# Nanobody design against an OB domain-containing protein

The target is an OB domain-containing protein from Candidatus Nanohaloarchaea.

Target sequence: MRNSRILIVASTFLLLLSVSSHEQIKETEIHDIQPQDIGEKLKIRGTVVSFSKYGATTMMTISDNTGILKAVSFDSNKRFSTGQRIEARGKVTMYEGKLEVVIDSVSRV

Starting nanobody, numbered sequentially along the chain: QVQLVESGGGLVQPGRSLRLSCAASGYISDDDVMAWYRQAPGKQRELVASINNDGVTYYADSVKGRFTISRDNGKNTVYLQMNSLKPEDTAVYYCNVDGNVYWGQGTQVTVSS

Predicted complex (target, then binder):
């Protein structure tokens, strides 16, 4: 583990993974999100159909043409209205037996 | 998982009305949004209407003013009142709740003379 050859290879591998990960966040339709995707990062585009704010935490529901999905955002600087088009990036999780996304970034489209 | 059973579809003439019902079983929380979707042959499924627990509604532009979504006091049943039906409303209609991966069989609506 403290072998310098191992550290050099690990550093190069991490750099390549970082670049590849950034360029490969997949735009996904809500109906294609499956339980086996839990832990995966993805992006969705859709319409806000419900929005609630609890301090810095935002709970919203996003609809695209294929489904509806609950999303949790911790970015308190942005507000959204029902009917607004957005792009959300985040990680798929399961809560109370239903899929949702924990958003790490969200923007107006 | 939530299971959905849609009903109330049928064959009707243009300009007539239908009322769809969706019975949901399983756990539905107070934060859940319920929605109606439709899918015409060869087309993608599309959002028609949604309603949250506070009664806030959203409608696709193609149905606004003609369709009304509602839910009962028990919140396990949602309805879609479809007025002034047009041939382009012909589709299988589905309901679902946010994040649920199971879809019901849907109910066929056919608007034709």
């Amino acid at each position: 583990m403290r072998n310098s050859r191992i550290l050099i290879v690990a550093s190069t591998f991490l750099l390549l993974l970082s670049v590849s990960s950034h360029e490969q966040i997949k735009e996904t339709e809500i109906h294609d999100i499956q339980p086996q995707d839990i832990g995966e990062k993805l992006k969705i585009r859709g319409t806000v159909v419900s929005f609630s704010k609890y301090g810095a935490t935002t709970m919203m529901t996003i609809s695209d043409n294929t489904g509806i999905l609950k999303a949790v955002s911790f970015d308190s600087n942005k507000r959204f209205s029902t009917g607004q088009r957005i792009e959300a990036r985040g990680k798929v999780t399961m809560y109370e037996g239903k899929l949702e996304v924990v958003i790490d970034s969200v923007s107006r489209v | 998982q939530v299971q959905l059973v849609e009903s109330g579809g049928g064959l009707v003439q243009p300009g007539r009305s239908l009322r769809l019902s969706c019975a949901a079983s399983g756990y539905i929380s107070d934060d859940d949004v319920m929605a109606w979707y439709r899918q015409a042959p060869g087309k993608q499924r599309e959002l028609v209407a949604s309603i949250n627990n506070d009664g806030v509604t959203y409608y696709a532009d193609s149905v606004k003013g003609r369709f009304t979504i509602s839910r009962d006091n028990g919140k396990n049943t949602v309805y879609l009142q479809m007025n002034s039906l047009k041939p382009e409303d012909t589709a299988v209609y589905y309901c679902n709740v946010d994040g649920n991966v199971y879809w019901g069989q849907g109910t066929q609506v056919t608007v034709s003379s």

All structures and outcomes here come from computation, and none is measured experimentally.

## 1. Binder positions 56 and 99

This mutant changes valine 56 to isoleucine and glycine 99 to aspartate. Val56 in CDR2 grazes target Thr82, while Gly99 in CDR3 makes backbone hydrogen bonds with target Ile68 and Leu99. In this model, the pair appears to leave the binder far worse at binding. No reliable pose emerges. A charged side chain may fit poorly between closely paired backbones, but neither change is isolated.

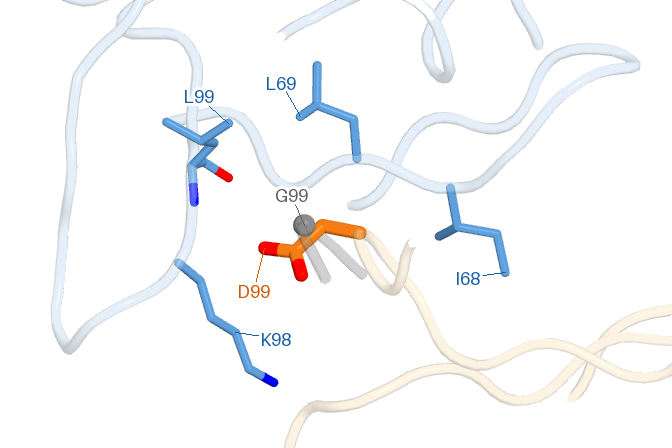
Glycine 99 to aspartate near target Ile68 and Leu99, with the old side chain gray, the new one orange and target residues blue. Each close-up shows one of several predicted models, with close polar atoms joined by dashes; the discussion ignores those that don't recur across predictions.

## 2. Binder positions 58 and 99

Tyrosine 58 to phenylalanine accompanies glycine 99 to leucine. Tyr58 in CDR2 rests against target Thr47, Val49 and Gly83, and Gly99 pairs with the target backbone. Once these changes are made, the predicted interaction is undermined. Phe58 keeps the old contacts and adds Thr82, and the new leucine meets target Ile68, Leu69 and Leu99. However, the binder shifts, losing the Asp32 salt bridge to target Lys70 and the Asp98 hydrogen bond to target Thr61. Making room for leucine may cost more than its packing returns.

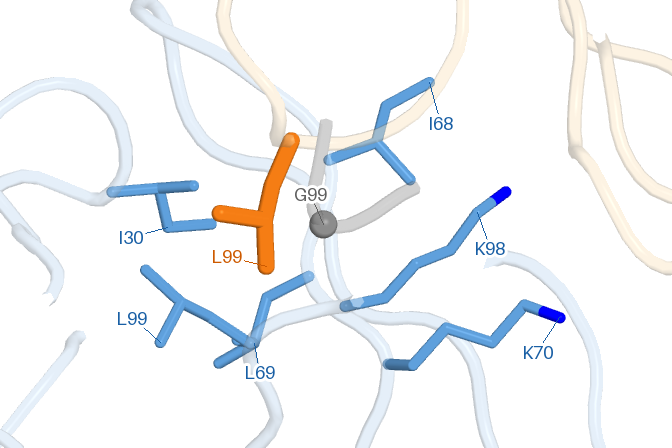
Glycine 99 to leucine beside target Ile68, Leu69 and Leu99.

## 3. Binder positions 29 and 52

The changes are serine 29 to valine and asparagine 52 to serine. Ser29 in CDR1 brushes target Lys70 and Glu96, and Asn52 in CDR2 hydrogen-bonds to target Ser50. Against the working design, the computed outcome is strongly negative. The complex is too uncertain to interpret, although the shorter serine may fail to reach its partner.

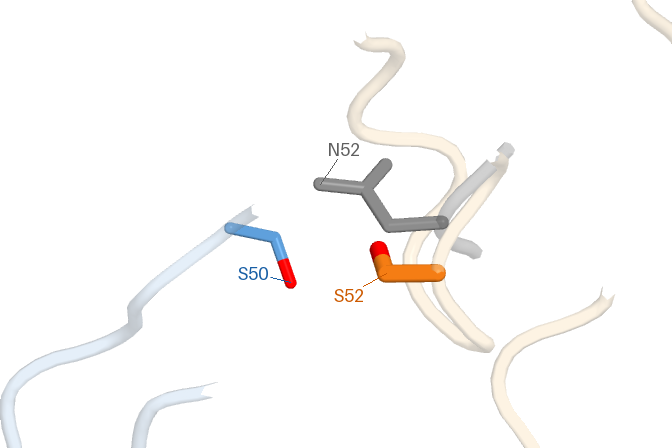
Asparagine 52 to serine near target Ser50.

## 4. Binder positions 27 and 101

This mutant combines tyrosine 27 to histidine with valine 101 to isoleucine. Tyr27 in CDR1 lightly touches target Glu96 and Lys98, while Val101 in CDR3 lies against target Leu99. The variant is predicted to gain affinity and becomes the working design. His27 hydrogen-bonds to target Glu96 and, through its backbone, to Lys98. The extra carbon of Ile101 extends its packing to target Pro35. Either change could explain the gain, which comes despite binder Ala35 losing contact with target Ile68.

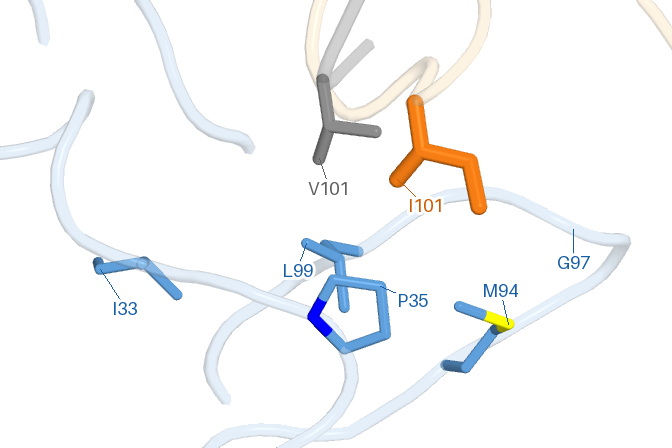
Valine 101 to isoleucine beside target Pro35 and Leu99.

## 5. Binder positions 32 and 98

Aspartate 32 to serine joins aspartate 98 to asparagine. Asp32 in CDR1 forms salt bridges with target Lys70 and Lys98. Asp98 in CDR3 hydrogen-bonds to target Thr61 and contacts Ile68, Leu69 and Lys70. Given these changes, the model would expect diminished binding. Ser32 only skims target Lys98, Asn98 keeps just Ile68 and Lys70, and His27 loses its hydrogen bonds. Removing two negative charges beside the lysines is a plausible cause.

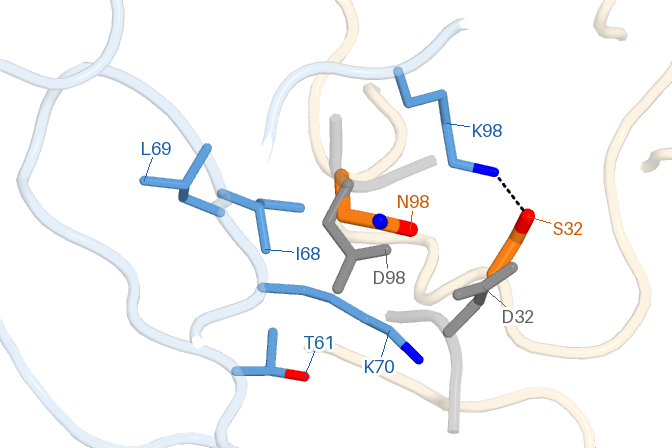
Aspartate 98 to asparagine and aspartate 32 to serine, with target Thr61, Lys70 and Lys98.

## 6. Binder position 101

The change is isoleucine 101 to phenylalanine, at the contact with target Pro35 and Leu99. For complex formation, the predicted consequence is a loss. Phe101 touches the same pair, but binder Asp98 loses its hydrogen bond to target Thr61 as other bonds form nearby. The ring may be too bulky to fit without disturbing CDR3.

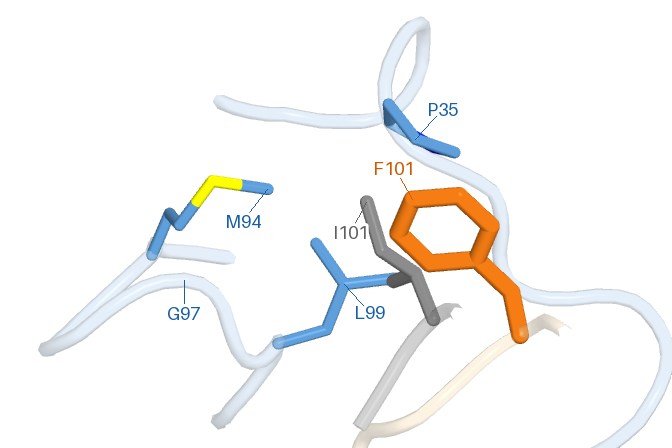
Isoleucine 101 to phenylalanine beside target Pro35 and Leu99.

## 7. Binder position 98

Aspartate 98 to proline replaces a residue that hydrogen-bonds to target Thr61 and touches Ile68, Leu69 and Lys70. In this model, the change appears to make binding far better, and it enters the working design. Pro98 sits against Thr61, Ile68 and Leu69 without the hydrogen bond. Its nonpolar ring probably suits this patch better than a partly buried charge does, and it may also stiffen the loop.

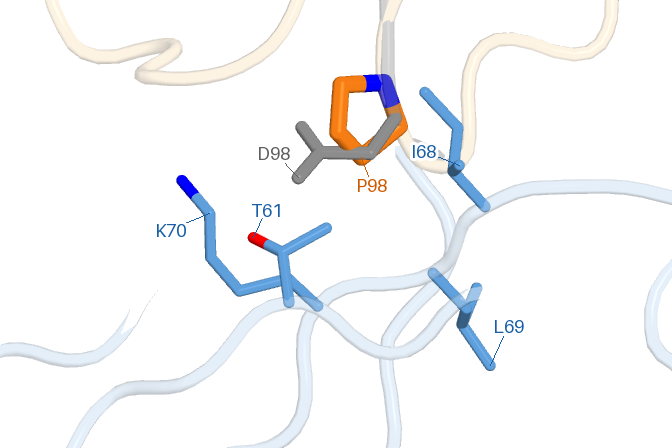
Aspartate 98 to proline against target Thr61, Ile68 and Leu69.

## 8. Binder positions 96 and 98

This mutant changes asparagine 96 to tyrosine and proline 98 to alanine. Asn96 in CDR3 grazes target Ile68, while Pro98 covers Thr61, Ile68 and Leu69. With both changes made, the modelled interaction is severely weakened. Tyr96 contacts target Gly67 and hydrogen-bonds to the Ile68 backbone, but Ala98 reaches only Ile68. The binder moves, and its Val33 leaves target Val49 and Thr61. Added bulk at 96 or the missing ring at 98 could be responsible.

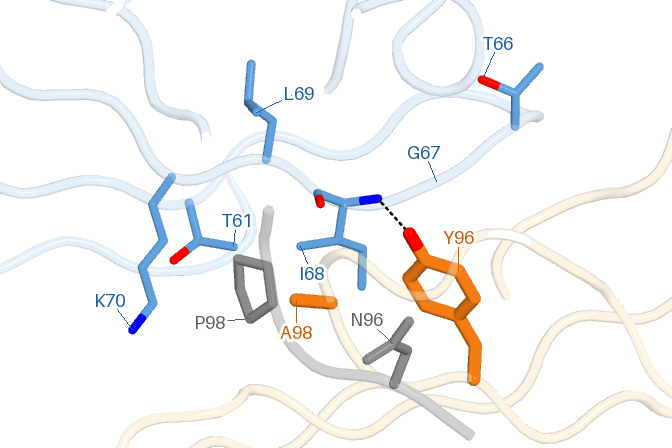
Proline 98 to alanine and asparagine 96 to tyrosine, with target Thr61, Gly67 and Ile68.

## 9. Binder positions 98 and 99

Proline 98 to phenylalanine comes with glycine 99 to tryptophan. Pro98 occupies the patch around target Ile68, and Gly99 now bonds only to the backbone of target Leu99. Relative to the working design, the computed result is very unfavorable, with no dependable pose. Two adjacent aromatic side chains probably overfill the site.

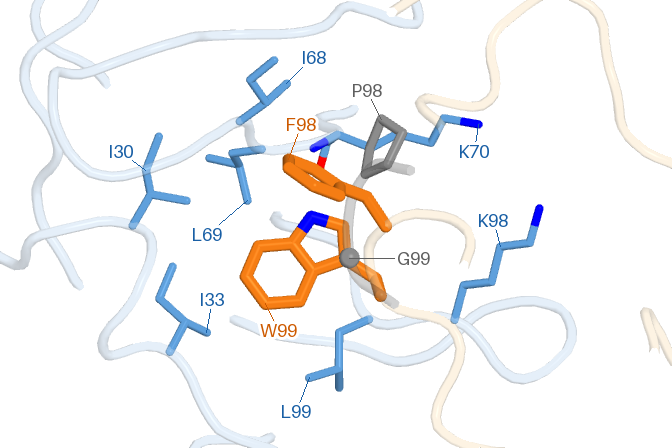
Glycine 99 to tryptophan and proline 98 to phenylalanine, near target Ile68, Leu69 and Leu99.

## 10. Binder position 56

Valine 56 to threonine alters a residue in marginal contact with target Thr82. The variant is predicted to lose much of its affinity. Thr56 touches Thr82 just as lightly, yet binder Val33 loses target Val49, and binder Tyr58 loses Thr47 and Val49. Valine may support these neighbors, but its own contact does not explain so large an effect.

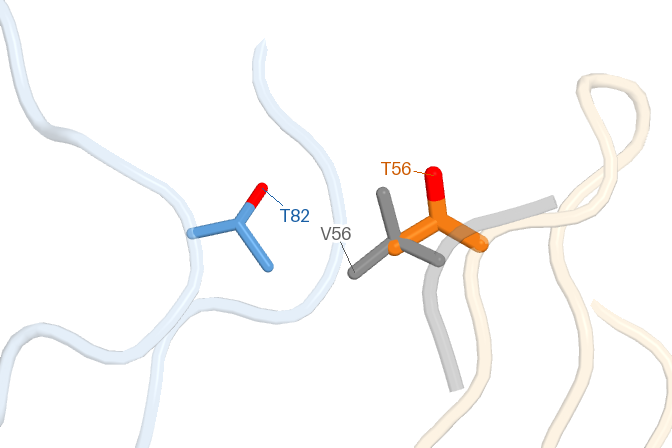
Valine 56 to threonine near target Thr82.

## 11. Binder positions 56 and 99

Valine 56 to isoleucine is paired with glycine 99 to serine. Val56 skims target Thr82, and Gly99 bonds to the backbone of target Leu99. The model would expect greatly diminished binding. Ile56 adds no contact, while Ser99 touches target Lys98 and bonds to the Ile68 and Leu99 backbones. Binder Val33 and Leu47 come away from target Ile68, and Asn52 loses its bond to the target Val49 backbone. Those losses likely outweigh the new bonds.

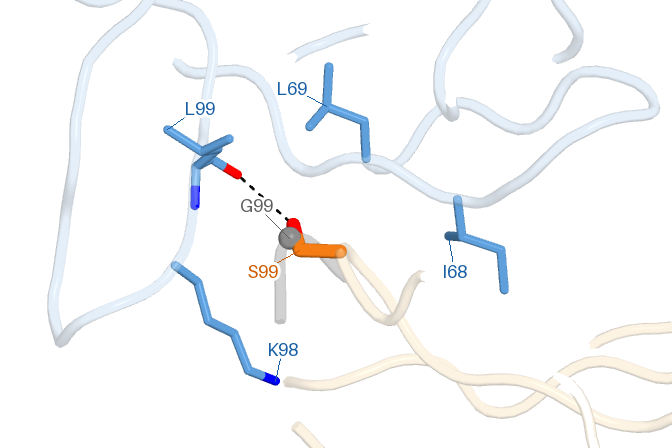
Glycine 99 to serine among target Ile68, Lys98 and Leu99.

## 12. Binder position 99

Glycine 99 to serine is tested alone at the backbone contact with target Leu99. The predicted consequence for the complex is a large loss. Ser99 makes the same contacts as before, the pose shifts, and binder Val33, Leu47 and Asn52 lose the same partners. Serine is thus enough to cause the damage without Ile56, suggesting that even a small side chain unseats the binder.

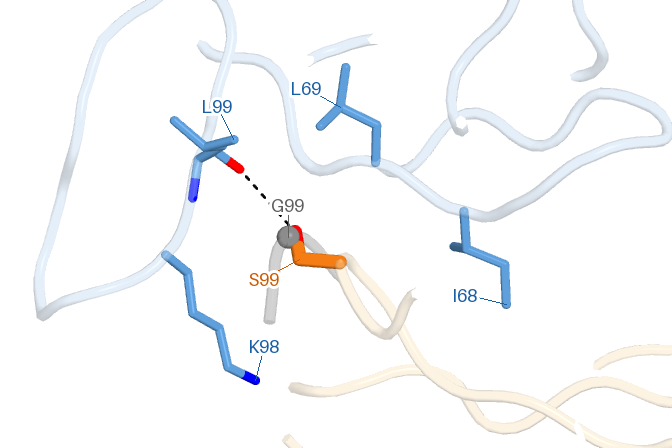
Glycine 99 to serine alone, with target Ile68, Lys98 and Leu99.

## 13. Binder positions 33 and 99

The changes are valine 33 to glutamine and glycine 99 to tryptophan. Val33 in CDR1 nestles against target Val49, Thr61 and Ile68, and Gly99 pairs with target Leu99. In this model, the mutant appears far worse at binding and finds no credible pose. Tryptophan's bulk could suffice, so the effect of a polar residue at 33 stays unresolved.

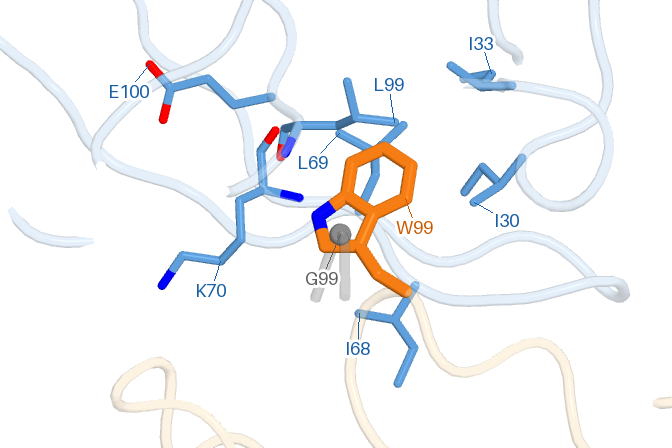
Glycine 99 to tryptophan near target Ile68, Leu69 and Leu99.

## 14. Binder position 99

Glycine 99 to valine adds a branched side chain at the backbone bond to target Leu99. Once it is made, the predicted interaction is badly undermined, and the binder cannot be placed reliably. This position probably needs glycine's small size or its backbone freedom.

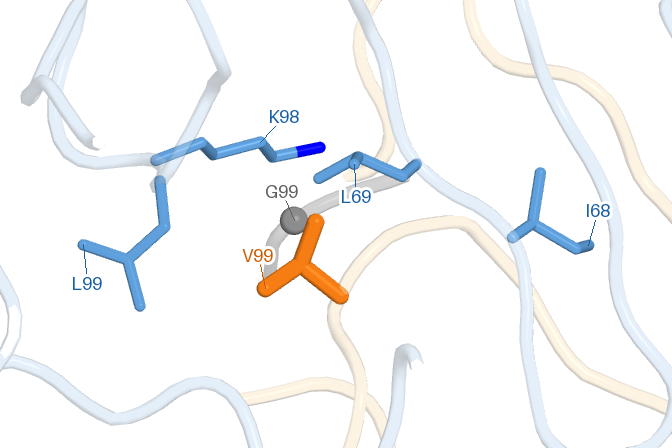
Glycine 99 to valine near target Ile68 and Leu99.

## 15. Binder positions 54 and 58

Aspartate 54 to glutamate accompanies tyrosine 58 to asparagine, both in CDR2. Asp54 has no persistent target contact. Tyr58 lies against target Thr47, Val49 and Gly83, and by now hydrogen-bonds to the Gly83 backbone. Compared with the working design, the computed outcome is positive, and both changes are kept. Glu54 still has no steady partner, and Asn58 touches only Val49. The contacts do not explain the gain, and neither change can be credited alone.

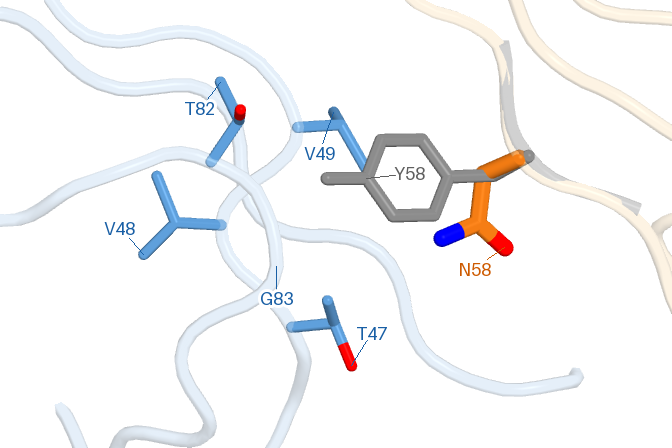
Tyrosine 58 to asparagine near target Thr47, Val49 and Gly83.

## 16. Binder positions 33 and 98

This mutant changes valine 33 to asparagine and proline 98 to glycine. Both old residues touch target Thr61 and Ile68, with Val33 also reaching Val49 and Pro98 reaching Leu69. The variant is expected to lose affinity sharply, and no convincing pose remains. Together the changes probably strip nonpolar cover from the patch and loosen CDR3.

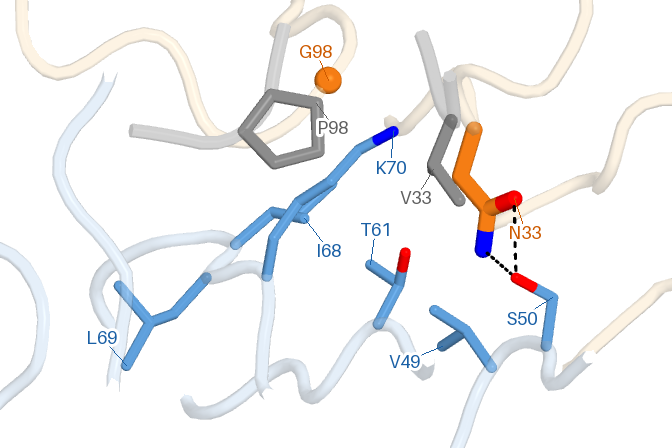
Valine 33 to asparagine and proline 98 to glycine, with target Val49, Thr61 and Ile68.

## 17. Binder positions 96 and 99

Asparagine 96 to phenylalanine joins glycine 99 to leucine. Asn96 brushes target Ile68, and Gly99 bonds to the backbone of target Leu99. Given these changes, the model would expect much poorer binding. The pose is uncertain, and crowding at either position could be the cause.

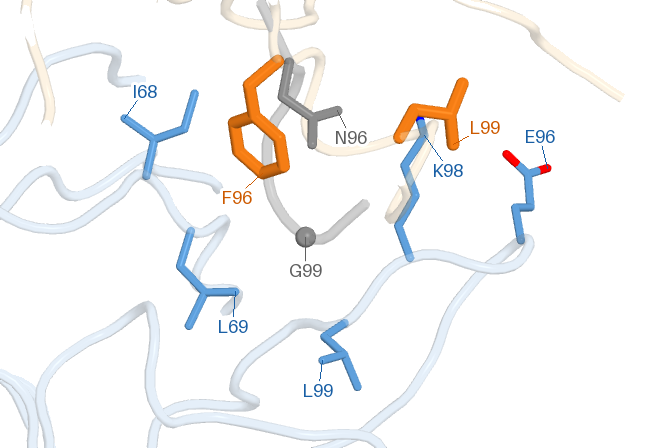
Glycine 99 to leucine and asparagine 96 to phenylalanine, laid onto the earlier design's pose near target Ile68 and Leu99.

## What this target wants from a binder

The best design is mutant 15, which carries His27, Glu54, Asn58, Pro98 and Ile101. It is predicted to bind far better than the start, with a confidently modelled interface.

Final sequence: QVQLVESGGGLVQPGRSLRLSCAASGHISDDDVMAWYRQAPGKQRELVASINNEGVTNYADSVKGRFTISRDNGKNTVYLQMNSLKPEDTAVYYCNVPGNIYWGQGTQVTVSS

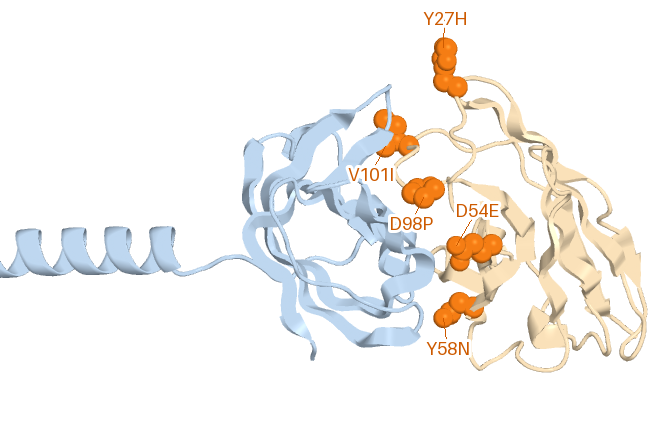
The final complex, with the target pale blue, the binder pale orange and the changed side chains as orange spheres.

The predictions favor compact, nonpolar cover of the target surface around Thr61 and Ile68. Binder Pro98, the clearest single gain, and Val33 provide it, flanked by framework Tyr37 and Leu47. Next to them, Gly99 pairs with the backbone of target Leu99. Every mutant that replaces this glycine fares worse, even those with new contacts.

At binder position 101, the predictions favor a medium aliphatic side chain over an aromatic ring against target Pro35 and Leu99. The best design also keeps acidic Asp31 and Asp32 facing target Lys70, with Asp32 and the His27 backbone engaging Lys98. In CDR2, Asn52 and Asn58 meet target Val49, and position 58 needs no ring, at least alongside Glu54.

The predictions argue against any side chain at 99, threonine at 56 and phenylalanine at 101. Aromatic residues at 96, polar residues at 33 and loss of the charge at 32 also look unfavorable, though each is tested only with another change.